# Editing a minibinder against a Roseibium DUF2493 protein

Our starting design was a 77-residue minibinder, modelled with its third strand paired along a strand of the target, a DUF2493 domain-containing protein from Roseibium. Every structure and binding outcome here came from computation rather than experiment.

The target: MLNVIVTGGRDYDDGPFVSETLSKLHASRSGPITRLVNGGARGVDTFAKDWAIANGVQVVTVKADWDRFGKGAGPIRNREMAFGYPDSTLVAFPGNSGTKDMIQVALDHGMMILQYGEPANNEPDLFGGLRSSFAHV

The starting design: MKKGPRIEAKKLDENRIYVEGSKFSSETGRELLKFSTILSKEGVLEFLEFVLSVLDPDDPDESAMMELIRKVMKELQ

The predicted pose of the binder on its target:
């Protein structure tokens, strides 16, 4: 059984790819997916939520509180997901700085991470403590 | 040119290893899946077993990745 946190871009528009990817994981040896956590944004979050509803999978939506936290609401929400649901695998789709933050947070929490599609702008800063020898090659 | 699957491991400190692997499309050369984690050596073996469990042995690109994963796991034991 597999619990997931899904992240990805607000402007990502390949809903069928998100659905196909989640269905493959759901049918895999690690499946079924039993809980899907998402950030409540448009794009990947919405596609993932819709997939979970259609497949009878528990949905947890953790929305950013922009009214309370302003510009920091997104990063705070990402940390709430990781802290609140630490037994999750992160499943990432193409995105931008918010997706990169979520991947880094998940790595720092020791999560297993699956990144699907084109990850070019999603690369975390993995070498903060070891940057001197590898970061610049 | 076609890219084959890859797995790399980098020691972060005495207790933590970063592992990543990538599967590329044989048709387009694009990265289709990147998997990664930061774990102890023992945790990395569990992680690689997890990755094996989510791959499709009937997909030629994923089967090639599965063979590489098994080889790396054997070398780590």
């Amino acid at each position: 059984m597999l619990n997931v946190i899904v992240t990805g871009g607000r402007d990502y528009d390949d809903g069928p790819f998100v659905s196909e990817t989640l269905s493959k994981l759901h049918a895999s040896r690690s499946g079924p997916i039993t809980r899907l956590v998402n950030g409540g944004a448009r794009g990947v979050d919405t596609f993932a939520k819709d997939w979970a509803i259609a497949n009878g999978v528990q949905v947890v939506t953790v929305k950013a509180d922009w009214d309370r936290f302003g510009k920091g609401a997104g990063p705070i929400r990402n940390r709430e997901m990781a802290f609140g649901y630490p037994d999750s695998t992160l499943v990432a789709f193409p995105g931008n700085s918010g997706t990169k933050d979520m991947i880094q947070v998940a790595l720092d929490h020791g999560m297993m991470i699956l990144q699907y599609g084109e990850p070019a702008n999603n690369e975390p800063d993995l070498f903060g403590g070891l940057r001197s020898s590898f970061a610049h090659v | 040119m076609k890219k084959g699957p890859r797995i790399e491991a980098k020691k972060l400190d005495e207790n933590r290893i970063y592992v990543e692997g990538s599967k590329f499309s044989s048709e387009t050369g694009r990265e289709l899946l990147k998997f990664s984690t930061i774990l102890s050596k023992e945790g990395v073996l569990e992680f690689l077993e997890f990755v094996l469990s989510v791959l499709d042995p009937d997909d030629p690109d994923e089967s090639a990745m599965m063979e590489l994963i098994r080889k790396v796991m054997k070398e780590l034991q």

Binder Leu32, Lys34 and Ser36 made backbone hydrogen bonds with target Gly117, Gln115 and Ile113. Alongside, the binder's first helix covered a largely hydrophobic patch including target Leu25, Met112 and Leu114.

Each trial began from the best design so far, the parent. Edited residues always belong to the binder, and the residues they touch to the target.

## Trial 1

We began with Leu12→Val/Glu20→Ala/Leu33→Asn/Phe35→Lys. Leu12 had grazed Phe127, and Glu20 lay near the like-charged Glu123. On the pairing strand, Leu33 rested against Leu114 and Tyr116, while Phe35 brushed Ile113 and Leu114.

Upon these edits, the complex was predicted to form far less readily. No reliable pose emerged, plausibly because polar side chains now faced hydrophobic ones.

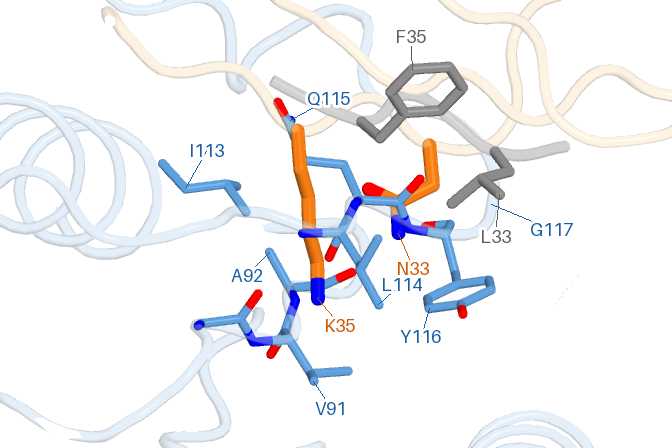
Leu33→Asn/Phe35→Lys overlaid on the parent's pose near target Leu114 and Tyr116, with old side chains gray, new ones orange and target residues blue. Only one of the repeated predictions is pictured each time, with dashes for its possible hydrogen bonds; the discussion ignores those that don't recur across predictions.

## Trial 2

Next came Thr37→Val/Phe47→Met/Phe50→Trp/Ser53→Gln. Thr37 had hydrogen-bonded to Met111's backbone. In the first helix, Phe47 touched Met112, Phe50 nestled among Leu2, Ser30, Thr89, Met112 and Leu114, and Ser53 bonded with Arg29 and Ser30.

Following these edits, the binder was expected to bind less tightly. It could not be confidently placed. Tryptophan may have been too bulky, though no edit was tested alone.

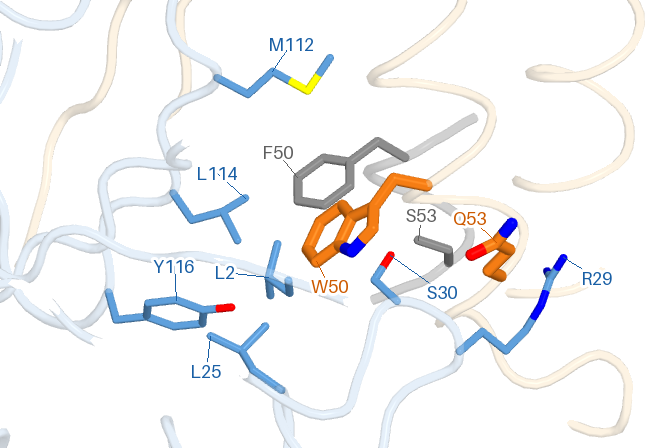
Phe50→Trp/Ser53→Gln overlaid on the parent's pose near target Arg29, Ser30 and Met112.

## Trial 3

Arg6→Glu/Glu31→Gln/Ile38→Val/Phe50→Val revisited Phe50's pocket. Arg6 had no steady partner, loop residue Glu31 lay against Pro119, and Ile38 against Leu107.

This variant was predicted to bind better and became the parent. In a shifted pose, Gln31 kept Pro119 and added hydrogen bonds with Gly117 and Glu118, while Glu6 grazed Arg131. Val38 made only light contact, and Val50 kept just Met112. The loop bonds may have outweighed the lost packing.

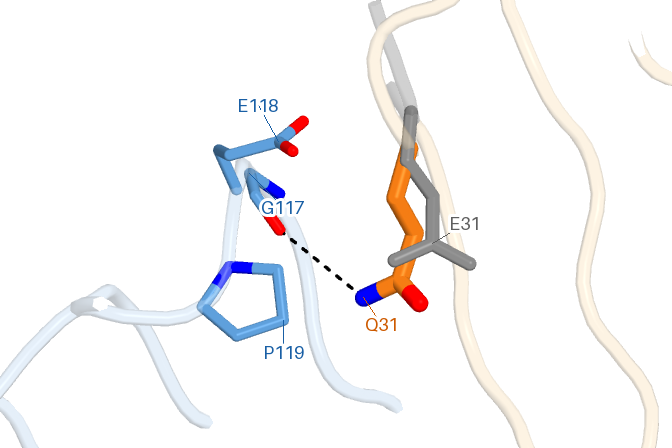
Glu31→Gln beside target Gly117, Glu118 and Pro119.

## Trial 4

Then came Tyr18→Ala/Glu20→Phe/Arg30→Tyr/Phe47→Met. On the second strand, Tyr18 had touched Phe127 and Glu20 nothing steadily. Arg30 lay against Glu118, and Phe47 against Met112.

The modelled interaction suffered greatly. The pose moved, Ala18 lost contact, and Phe20 and Tyr30 only skimmed Leu126 and Ala120, although Met47 retained Met112. Removing the ring at 18 may have cost useful packing.

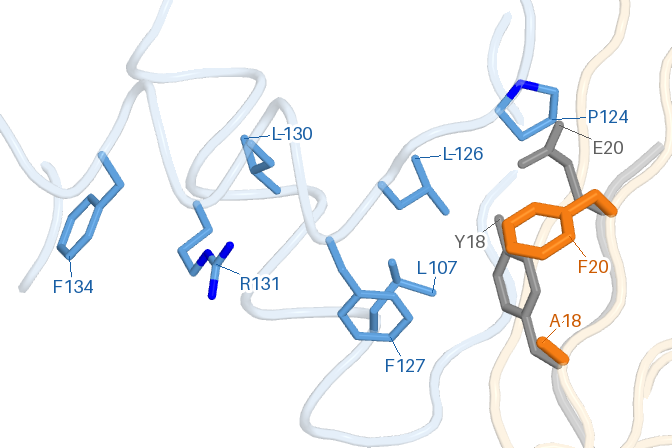
Tyr18→Ala/Glu20→Phe near target Leu126 and Phe127.

## Trial 5

We scored Thr37→Val/Glu75→Lys. Thr37 had bonded to Met111's backbone, while Glu75, in the second helix, had no steady contact.

The predicted verdict was a large loss, with no dependable pose. Valine resembles threonine in shape but lacks its hydroxyl, so that side-chain bond was unavailable. Its effect could not be separated from the charge reversal.

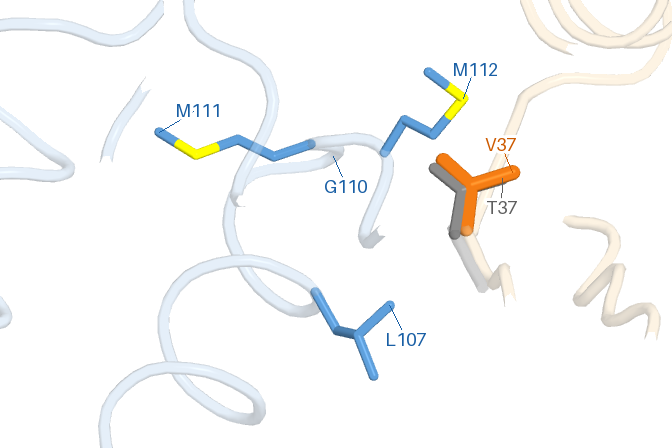
Thr37→Val near target Met111 and Met112.

## Trial 6

Leu39→Lys/Val50→Phe changed a strand residue lying against Gly110 and a helix residue touching Met112.

Upon these edits, the complex was predicted to form far more readily, and both were carried forward. The pose shifted, Lys39 hydrogen-bonded to Gly110's backbone, and Phe50 again reached Leu2, Ser30, Thr89, Met112 and Leu114. Refilling that pocket probably helped, though the lysine may share the credit.

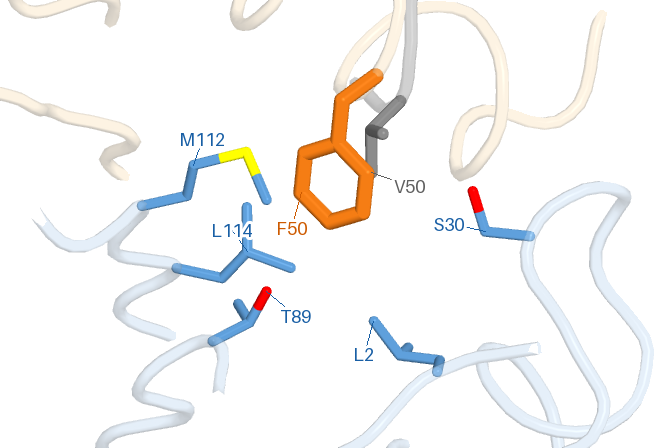
Val50→Phe among target Leu2, Ser30, Thr89, Met112 and Leu114.

## Trial 7

Before Tyr18→Trp/Lys39→Glu, Tyr18 leaned on Leu107 and Leu126, and Lys39 bonded to Gly110.

Following the edits, the binder was expected to bind far less tightly. Trp18 met Arg131 instead, and Glu39 scarcely reached Gly110. A new salt bridge between binder Glu20 and target Arg131 apparently could not replace the leucine packing and the hydrogen bond.

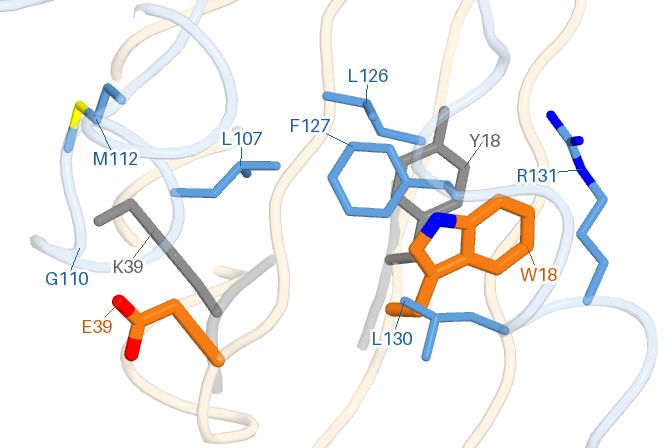
Tyr18→Trp/Lys39→Glu near target Leu107, Gly110 and Arg131.

## Trial 8

Gln31→Tyr/Lys39→Ser/Phe50→His/Ser53→Asn spanned the interface. Gln31 had touched Pro119, Lys39 bonded to Gly110, Phe50 filled its pocket, and Ser53 bonded with Arg29 and Ser30.

The variant was predicted to bind far worse. In an altered pose, Tyr31 made backbone bonds with Gly117 and Glu118, and Asn53 with Arg29 and Ser30. But Ser39 lost contact and His50 kept only Met112, suggesting that a smaller, polar ring suited the pocket poorly.

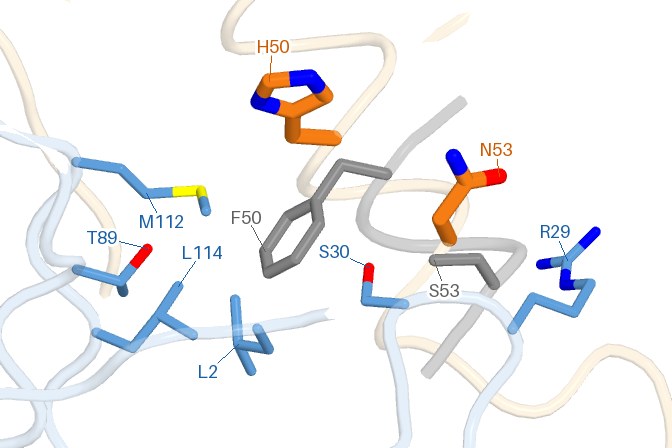
Phe50→His/Ser53→Asn near target Arg29, Ser30 and Met112.

## Trial 9

Glu20→His/Lys34→Asp/Thr37→Ile/Val38→Lys fell mostly on the pairing strand. Glu20 had no steady partner, Lys34 paired with and lay against Gln115, Thr37 bonded to Met111, and Val38 touched Leu107.

The computed interaction suffered badly, leaving no trustworthy pose. Aspartate is a poor strand former, and a charge beside target Leu107 may also have hurt.

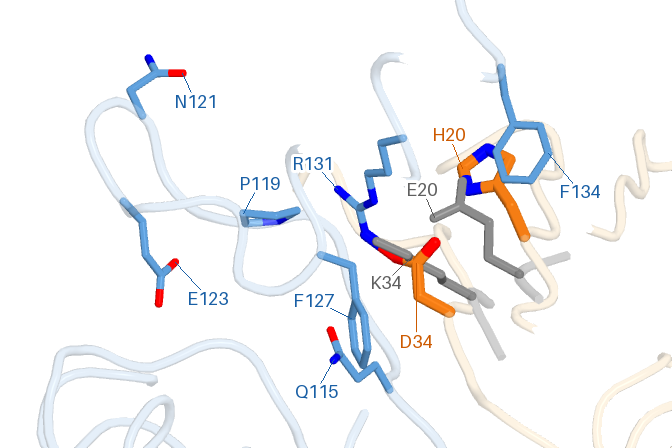
Lys34→Asp/Glu20→His near target Gln115, Glu123 and Phe127.

## Trial 10

We scored Gln31→Glu/Thr37→Ile/Val38→Arg/Glu42→Lys. The first three had contacted Pro119, Met111 and Leu107 respectively, while Glu42, in the first helix, had no lasting contact.

The computed verdict was a large loss, and placement was uncertain. As in the previous trial, isoleucine at 37 came with a positive charge at 38, making that pair a suspect.

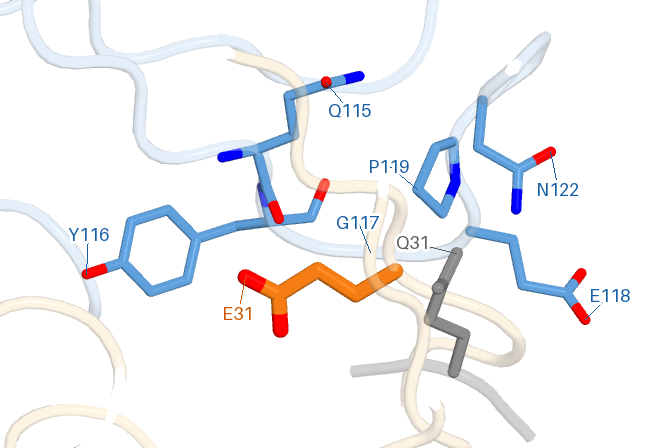
Gln31→Glu overlaid on the parent's pose near target Glu118 and Pro119.

## Trial 11

Next was Lys23→Ile/Gln31→Pro/Thr37→Val/Val54→Ile. Lys23 had no steady partner, Gln31 touched Pro119, Thr37 bonded to Met111, and helix residue Val54 touched Leu25.

Upon these edits, the complex was predicted to form more readily, giving a new parent. Ile23 stayed unengaged, Pro31 rested on Glu118 and Pro119, Val37 on Met112, and Ile54 reached Leu25, Ser28 and Leu114. Broader packing probably helped, and here the threonine's hydrogen bond was dispensable.

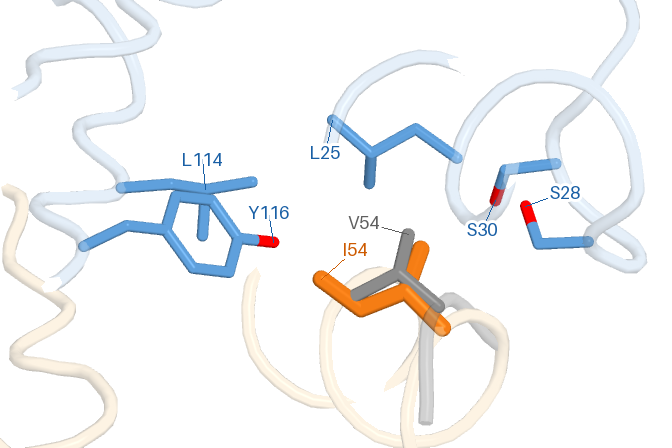
Val54→Ile beside target Leu25, Ser28 and Leu114.

## Trial 12

Glu8→Asp/Glu20→Phe/Phe47→Met/Ile54→Val changed two strand glutamates without steady contacts, Phe47 on Met112, and Ile54 on Leu25, Ser28 and Leu114.

Following these edits, much weaker binding was expected. The pose shifted, Asp8 brushed the target's tail, Phe20 found no partner, and Met47 kept Met112. Val54 reached only Leu25, consistent with isoleucine's extra carbon being useful.

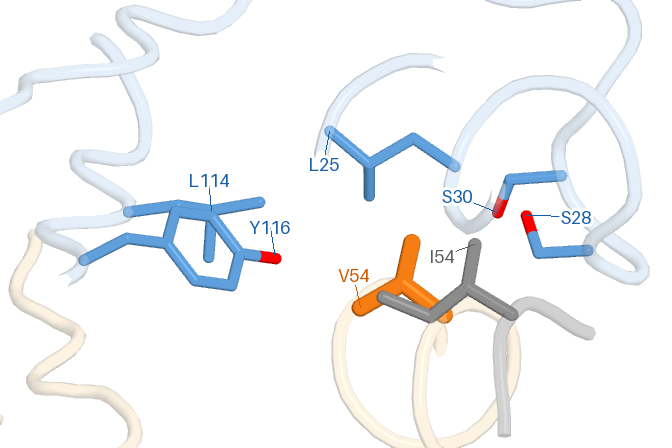
Ile54→Val beside target Leu25, Ser28 and Leu114.

## Trial 13

Then came Pro31→Lys/Leu33→Glu/Lys34→Gln/Phe47→Leu. Pro31 had touched Glu118 and Pro119, Leu33 covered Leu114 and Tyr116, Lys34 paired with Gln115, and Phe47 met Met112.

This variant was predicted to bind far worse and had no convincing pose. Burying a charge at 33 was a plausible cause, echoing the polar replacement in the first trial.

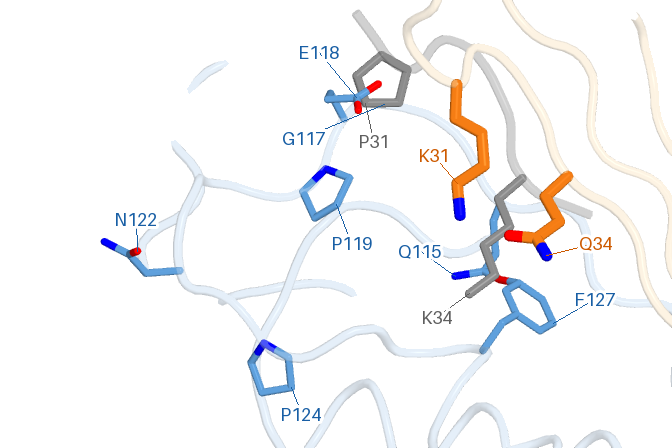
Lys34→Gln/Pro31→Lys near target Gln115, Glu118 and Pro119.

## Trial 14

Tyr18→Phe/Phe35→Gln altered two aromatic strand residues. Tyr18 now lay against Leu130, and Phe35 lightly touched Ile113 and Leu114.

The predicted interaction suffered severely. Phe18 met Phe127 and Gln35 rested against Leu114, so the contacts did not explain the loss.

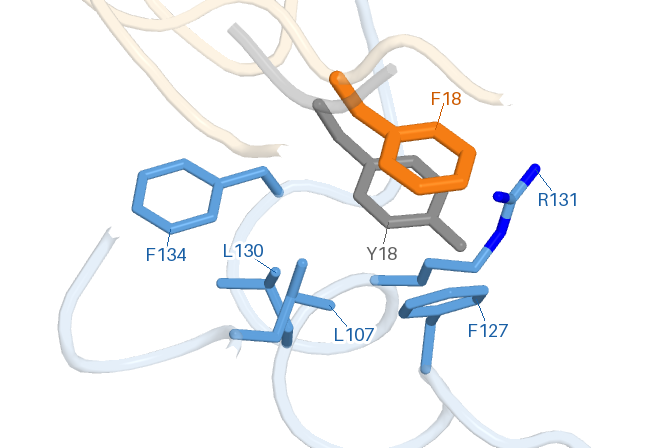
Tyr18→Phe near target Phe127 and Leu130.

## Trial 15

We scored Ile7→Met/Leu12→Val/Pro31→His/Lys39→Ile. On the first strand, Ile7 had no steady partner and Leu12 grazed Leu130. Pro31 touched Glu118 and Pro119, and Lys39 bonded to Gly110.

The predicted verdict was roughly neutral, and the parent stayed. Met7 remained unengaged, Val12 met Leu126, His31 kept Pro119, and Ile39 brushed Met112. New hydrogen bonds, including those from binder Lys34 to target Asn122, may have offset the lost one.

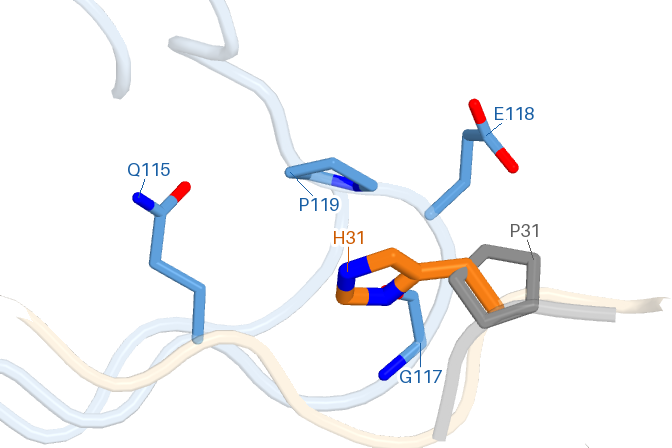
Pro31→His beside target Glu118 and Pro119.

## Trial 16

Before Glu8→Leu/Leu12→Asn/Lys34→Thr/Leu52→Tyr, Glu8 was unengaged, Leu12 grazed Leu130, Lys34 paired with Gln115, and Leu52's backbone bonded to Arg29.

Upon these edits, the complex was predicted to form about as readily, so the parent remained. Asn12 touched Phe127, while Leu8 and Tyr52 had no steady contact. Thr34 kept the backbone bond to Gln115, perhaps because threonine sits comfortably in strands.

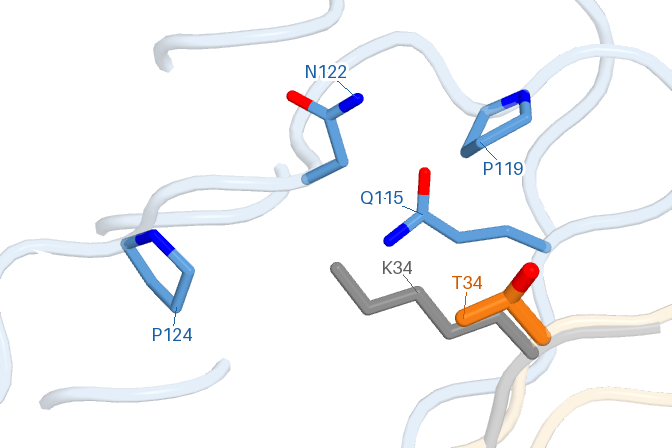
Lys34→Thr near target Gln115 and Asn122.

## The resulting design

The best design came from trial 11 and was predicted to bind far better than the start. It carried Arg6→Glu/Lys23→Ile/Glu31→Pro/Thr37→Val/Ile38→Val/Leu39→Lys/Val54→Ile.

Its sequence: MKKGPEIEAKKLDENRIYVEGSIFSSETGRPLLKFSVVKSKEGVLEFLEFVLSILDPDDPDESAMMELIRKVMKELQ

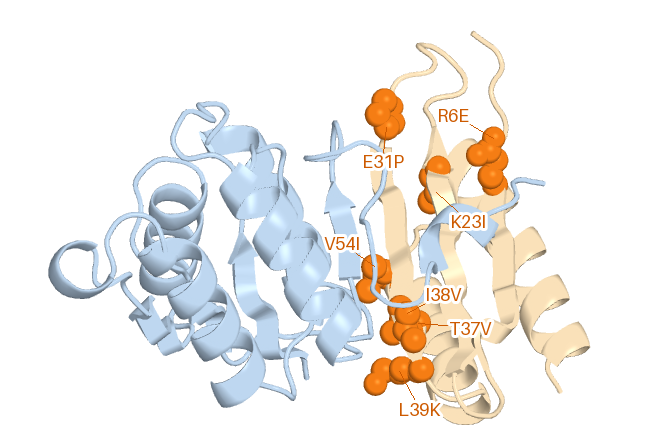
The final complex, with the target pale blue, the binder pale orange and side chains differing from the start as orange spheres.

## What this target wants

Because edits came in groups, these preferences are inferences. The predictions favored a strand pairing through binder positions 32, 34 and 36, with hydrophobic Leu33 over target Leu114 and Tyr116. In the binder's helix, they favored Phe47 against target Met112, Phe50 filling the neighboring pocket, and Ile54 spanning target Leu25 and Leu114.

At the binder's edges, proline or glutamine served at 31, and lysine at 39 offered a useful but replaceable hydrogen bond. Valine at 37 depended on the accompanying edits.

The predictions disfavored variants with polar side chains at binder positions 33, 35 or 50, or with positive charge at 38 beside isoleucine at 37, along with every variant that replaced the binder's Tyr18 or Phe47.